The binder covers a patch of a lysozyme-like protein from Thoracicalcarea where exposed hydrophobic side chains on helices lie beside a loop offering acidic groups and open backbone. The binder is a 67-residue miniprotein that meets this surface with its first strand and second helix.

Target sequence: MLKMLLPLMTVLLLWQRAASMEELCRECLCANSGGRIGDVASCVMPVSTDCLDGVYCGPYGMTIQYWMDAGQPGDNFFDCMGDWSCANKTLDNYVNKYCQTMFVGHSAPCSCEEQVRLHHCGPYSIHAAFCNTFYDNYFEPCIRSA

Starting binder: MITEEEVEELKKKGLIQHDFTLPDEESAKIVVEILKENWEKKGYTVYYNIVKVGDKYEARVYRIKKE

Computed backbone of the complex, before any changes:
Amino acid sequence: MLKMLLPLMTVLLLWQRAASMEELCRECLCANSGGRIGDVASCVMPVSTDCLDGVYCGPYGMTIQYWMDAGQPGDNFFDCMGDWSCANKTLDNYVNKYCQTMFVGHSAPCSCEEQVRLHHCGPYSIHAAFCNTFYDNYFEPCIRSA
Amino acid sequence: MITEEEVEELKKKGLIQHDFTLPDEESAKIVVEILKENWEKKGYTVYYNIVKVGDKYEARVYRIKKE
């Protein structure tokens, strides 16, 4: 019993370290989207039809236009924004679509910061002043506090 | 369908406007249809205009709480 618990705990710790940065990136983006501001504890699934200003919906504060641009995952927008798997797919589709040399300036995989800037600011505005303000003042403090 | 004059008058009564730029008219109609259905269920009256702007379409969608 004890000997098997030690190997299992070791695997879980290694697995958590290997995934923690990407997962933390998503958690902090969720925590600072859709009108929320805070650390990872602020990352919650909002009611899919109770959207900030009626249009920024789900855990990542996405619009219908964003969802359509991401390929319309799921059956419809509001159901998708109320489902973690679908909202995550939408985020991944959007970020992967715009993680391209013409937008981020290189061909390597995009960093957490680049993914966050693409999501929050759009592919043409990742270096704009408002994007720097979001990243430096709201997103990055969440990463540091984890 | 709503005129600019009607929009300005209704904004005094709490009309809220949201605009979406879409690549084609069908996409603009989809946005309107989804928002109209959702907001009407929540007790809003919904207006809209779909306007061609350059080579794209703008869905201008408005809502106001029913009295």

All structures and binding changes described here come from computation, and none has been observed experimentally.

At the start, the binder's strand places His18 and Phe20 against the target's Val55, with hydrogen bonds from His18 to the target's Asp53 backbone and from the Thr21 backbone to its Gln65. The binder's helix covers the target's Ile64, Met68 and Phe78, and Lys42 forms a salt bridge with the target's Asp50. Each step changes the reference, meaning the best binder so far.

## Step 1: Strand and helix

H18W/T21H/S27I/N38F is predicted to destabilize the complex severely. No reliable pose emerges. Tryptophan may be too large for the place His18 occupies beside the target's Asp53 and Val55, but any of these changes could be responsible.

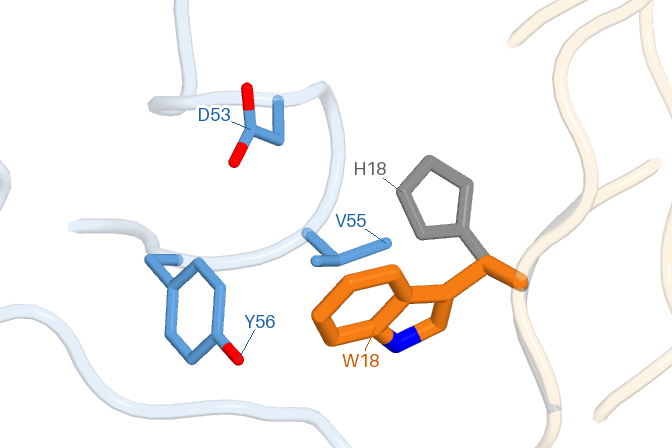
H18W, overlaid on the earlier pose near the target's Asp53, Val55 and Tyr56, with the old side chain gray, the new one orange and target residues blue. These views use one predicted model apiece and draw its polar contacts as dashes; the text goes by what most predictions agree on, which may be fewer bonds.

## Step 2: Positions 22, 30, 34 and 42

L22R/I30M/I34A/K42L leaves predicted binding essentially unchanged. Ala34 gives up most of the packing against the target's Ile64 and Phe78, and Leu42 loses the salt bridge, while Met30 still covers the target's Met68. New contacts may compensate, including Arg22 against the target's Gln65 and Phe20 against its Ile64. The reference stays.

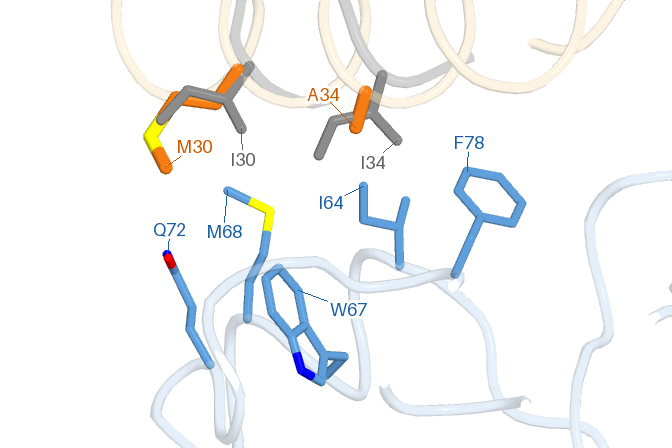
I34A and I30M beside the target's Ile64, Trp67, Met68, Gln72 and Phe78.

## Step 3: Positions 20, 31, 35 and 42

F20I/V31I/L35H/K42E is a far poorer predicted binder. It cannot be placed with confidence. Plausibly, polar histidine suits the target's Ile64 less well than leucine, or Glu42 repels the target's Asp50, but these effects cannot be separated.

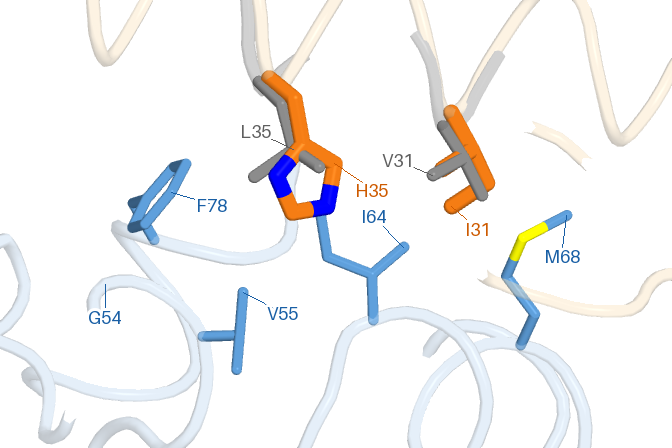
L35H and V31I on the earlier pose, near the target's Val55, Ile64, Met68 and Phe78.

## Step 4: Arginine at 35

L35R alone is predicted to destabilize the complex greatly. Leu35 rests on the target's Ile64, whereas the variant finds no dependable pose. A charge probably sits badly on this hydrophobic surface.

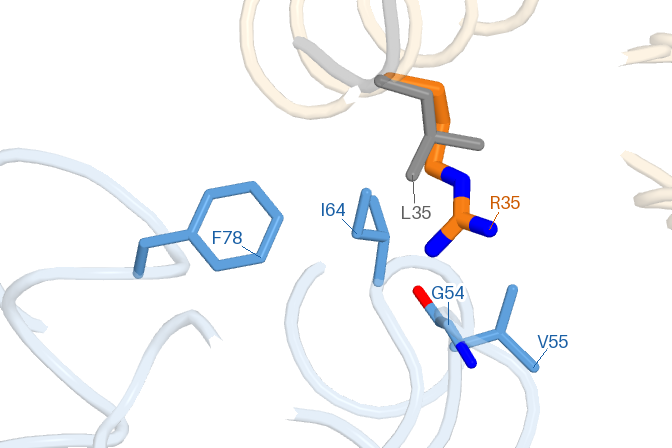
L35R on the earlier pose, near the target's Gly54, Val55, Ile64 and Phe78.

## Step 5: Proline at 21

T21P is predicted to stabilize the complex, and becomes the reference. The backbone hydrogen bond to the target's Gln65 survives, and His18 loses its packing against the target's Asp53. The contacts do not explain the gain, though proline may hold the strand in a suitable shape.

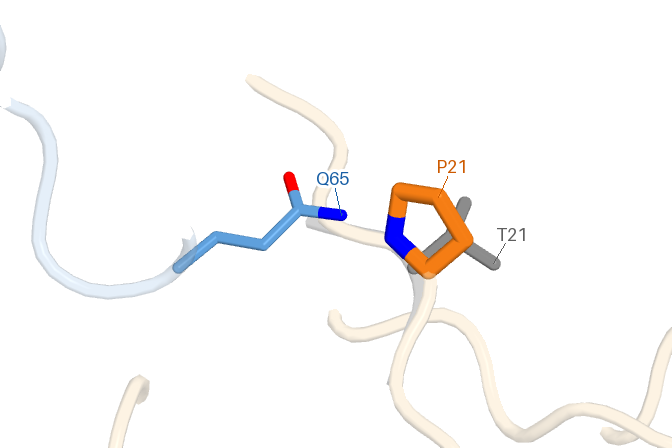
T21P beside the target's Gln65.

## Step 6: Asparagine at 18

H18N gives a better predicted binder and is carried forward. Asn18 stays against the target's Val55, and Phe20 gains contact with its Gln65. Yet the hydrogen bonds from residues 18, 21 and 42 disappear here, as does the salt bridge, so a better fit of the compact amide is only a guess. Later models of the reference recover the bonds from 18 and 21.

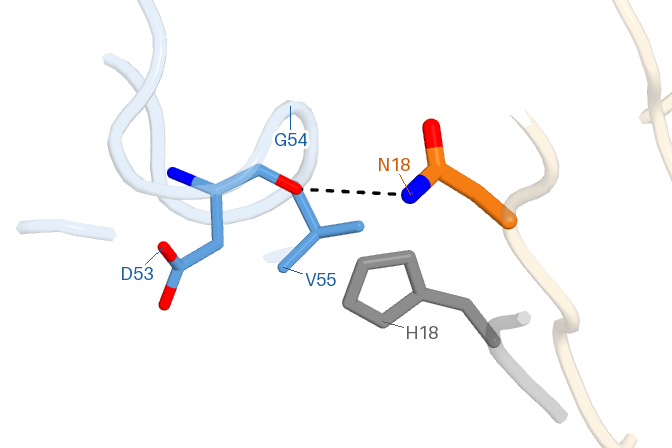
H18N beside the target's Asp53, Gly54 and Val55.

## Step 7: Glycine at 35

With L35G, the complex is predicted to be much less stable. Leu35 now touches the target's Ile64 and Phe78, and without it no convincing pose is found. Glycine presumably leaves a gap and may also loosen the helix.

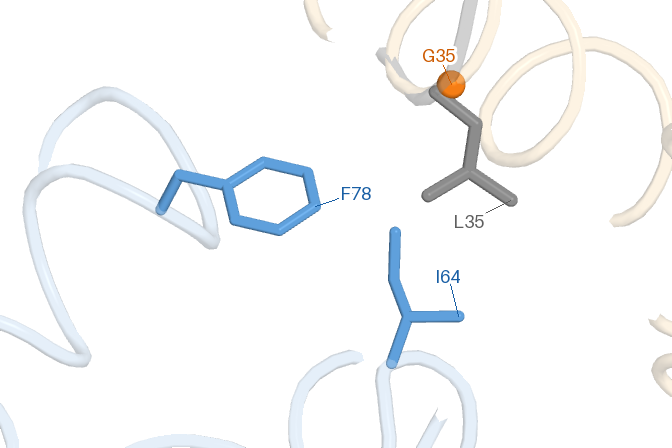
L35G on the earlier pose, near the target's Ile64 and Phe78.

## Step 8: Tyrosine at 39

W39Y makes a much poorer predicted binder. Trp39 only grazes the target's Gly54, while tyrosine hydrogen-bonds to that residue's backbone and packs against the target's Phe78. These added contacts leave the loss unexplained.

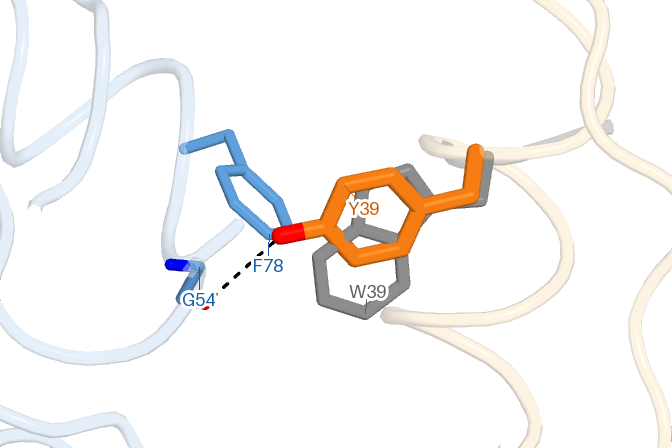
W39Y beside the target's Gly54 and Phe78.

## Step 9: Positions 17, 30, 38 and 39

Q17E/I30K/N38H/W39Y is predicted to stabilize the complex, making it the new reference. Lys30 preserves the contact with the target's Met68 and adds a hydrogen bond to its Gln72, a natural role for a long hydrocarbon stem with a polar tip. His38 replaces asparagine against the target's Phe78, and Glu17 makes no lasting contact. Tyr39, unfavorable alone, comes along but now only brushes the target.

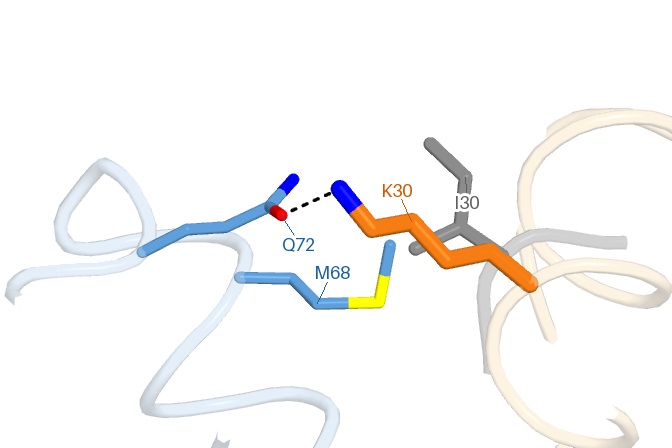
I30K beside the target's Met68 and Gln72.

## Step 10: Positions 8, 18, 38 and 55

A far poorer predicted binder results from E8K/N18S/H38F/D55E. Ser18 loses the hydrogen bond to the target's Asp53 backbone, perhaps because it is too short. Phe38 still meets the target's Phe78, and binder residues 8 and 55 stay out of contact. Serine is a suspect, though it is not tested alone.

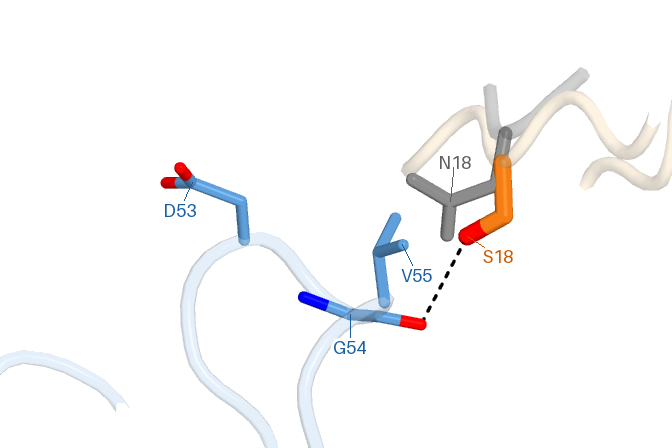
N18S beside the target's Asp53, Gly54 and Val55.

## Step 11: Positions 1, 35, 37 and 64

M1Q/L35Y/E37D/I64L is a better predicted binder and takes over as the reference. Leu35 had been touching only the target's Phe78. Tyr35 spans that residue and the target's Ile64, and hydrogen-bonds to its Gly54 backbone. The binder's Gln1, Asp37 and Leu64 make no steady contact, so tyrosine is the likeliest contributor, although it is not isolated.

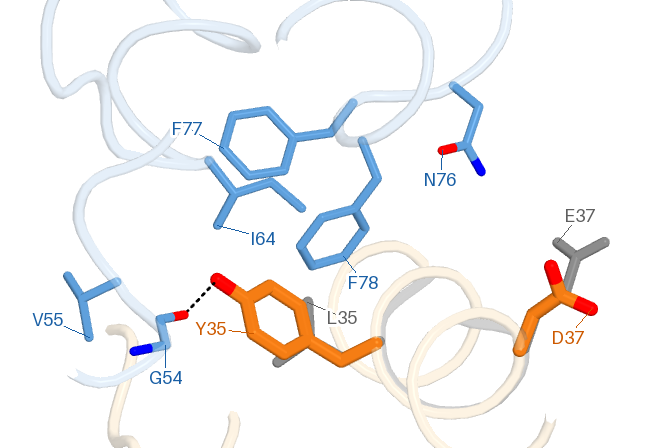
L35Y and E37D near the target's Gly54, Ile64, Asn76 and Phe78.

## Step 12: Positions 20, 35, 39 and 61

F20Y/Y35F/Y39R/V61I is predicted to destabilize the complex substantially. Phe35 keeps the packing but lacks the hydroxyl that reached the target's Gly54. Tyr20 bonds there instead, while losing the target's Val55 and Gln65. Arg39 scarcely reaches the target, and Ile61 stays clear. Either aromatic swap could be costly.

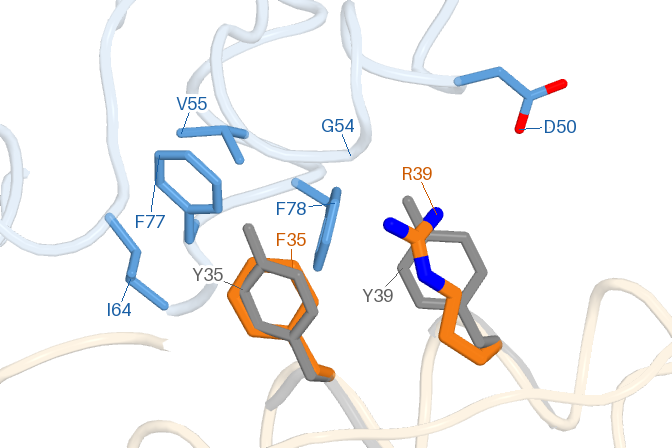
Y35F and Y39R near the target's Asp50, Gly54, Ile64 and Phe78.

## Step 13: Glutamine at 18

N18Q yields a poorer predicted binder. Glutamine retains the hydrogen bond to the target's Asp53 and the contact with its Val55, and also touches its Gly54. Since no contact is lost, the cost may lie in accommodating a longer, more flexible side chain.

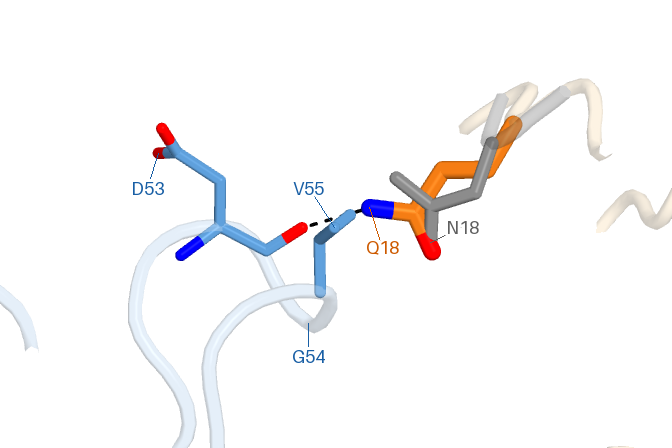
N18Q beside the target's Asp53, Gly54 and Val55.

## Step 14: Positions 18, 21, 35 and 38

For N18S/P21S/Y35F/H38Q, the prediction is a much less stable complex. Ser18, Ser21 and Phe35 lose the hydrogen bonds to the target's Asp53, Gln65 and Gly54, respectively. Packing against the target's Phe78 persists, suggesting that hydrophobic contact alone is insufficient.

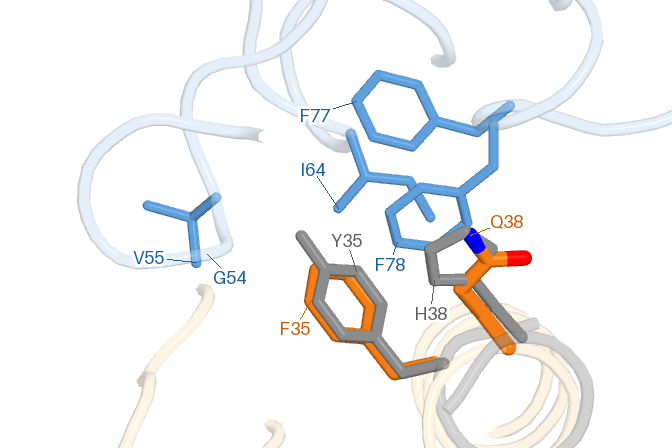
Y35F and H38Q near the target's Gly54, Ile64 and Phe78.

## Step 15: Positions 18, 27, 38 and 63

N18G/S27M/H38F/R63G is predicted to destabilize the complex markedly. The glycines remove most of those positions' contact with the target's loop, including the hydrogen bond to its Asp53. Phe38 stays on the target's Phe78, and Met27 adds packing against its Met68, apparently without offsetting the losses.

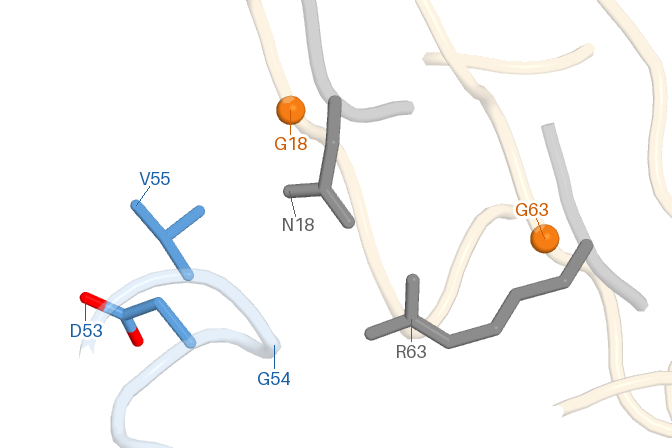
N18G and R63G beside the target's Asp53, Gly54 and Val55.

## Step 16: Positions 34, 38, 39 and 63

I34R/H38L/Y39L/R63K is a far poorer predicted binder. Its placement on the target is uncertain. Ile34 nestles among the target's Ile64, Trp67 and Phe78, an unlikely home for arginine, although the other changes may share the blame.

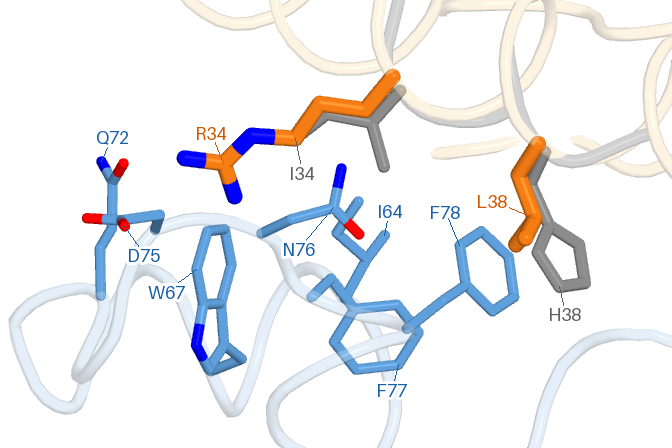
I34R and H38L on the earlier pose, near the target's Ile64, Trp67, Asn76 and Phe78.

## Step 17: Asparagine at 38

H38N, which restores the starting residue, is predicted to destabilize the complex strongly. Asparagine still touches the target's Phe78, but Ile34 and Tyr35 lose the target's Ile64, and Tyr35 loses its bond to the target's Gly54. The histidine ring may help seat the whole helix, which supports a contribution from N38H in step 9.

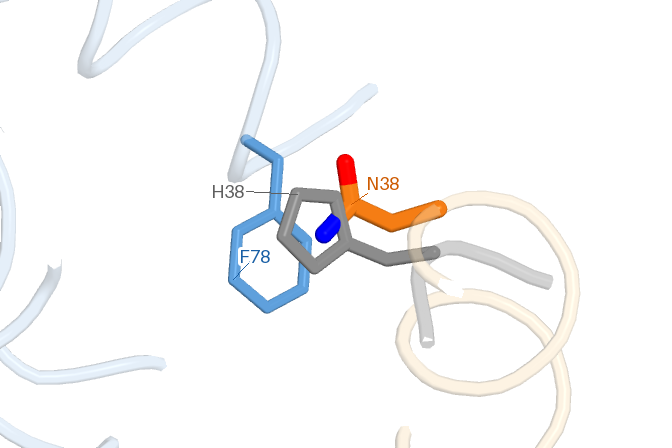
H38N beside the target's Phe78.

## What this target wants

The best design comes from step 11 and carries M1Q/Q17E/H18N/T21P/I30K/L35Y/E37D/N38H/W39Y/I64L. It is a far better predicted binder than the start, with a confidently modelled interface.

Final binder: QITEEEVEELKKKGLIENDFPLPDEESAKKVVEIYKDHYEKKGYTVYYNIVKVGDKYEARVYRLKKE

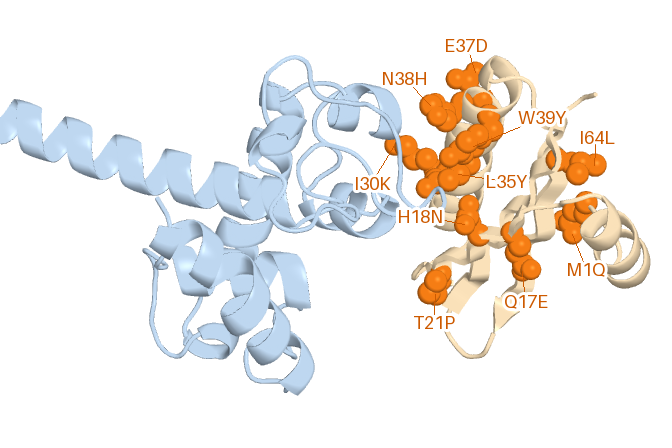
The final complex, with the target pale blue, the binder pale orange and side chains that differ from the start as orange spheres.

The predictions favor a hydrophobic center bordered by well-placed hydrogen bonds. On the binder's strand, they prefer compact Asn18 at the target's Asp53 and Val55, and rigid Pro21 at its Gln65, with Phe20 packing between them.

On the binder's helix, Val31, Ile34 and Tyr35 cover the target's Ile64, though alanine at 34 is tolerated in one combination. Position 35 appears to need an uncharged, sizeable side chain, with tyrosine also reaching the target's Gly54 backbone. His38 is favored over asparagine against the target's Phe78, and Lys30 appears to suit its Met68 and Gln72. The starting salt bridge seems dispensable.

The predictions argue against arginine or glycine at binder position 35 and glutamine at 18. Less certainly, since these come only in combinations, they disfavor serine or glycine at 18, arginine at 34 and removal of the Tyr35 hydroxyl.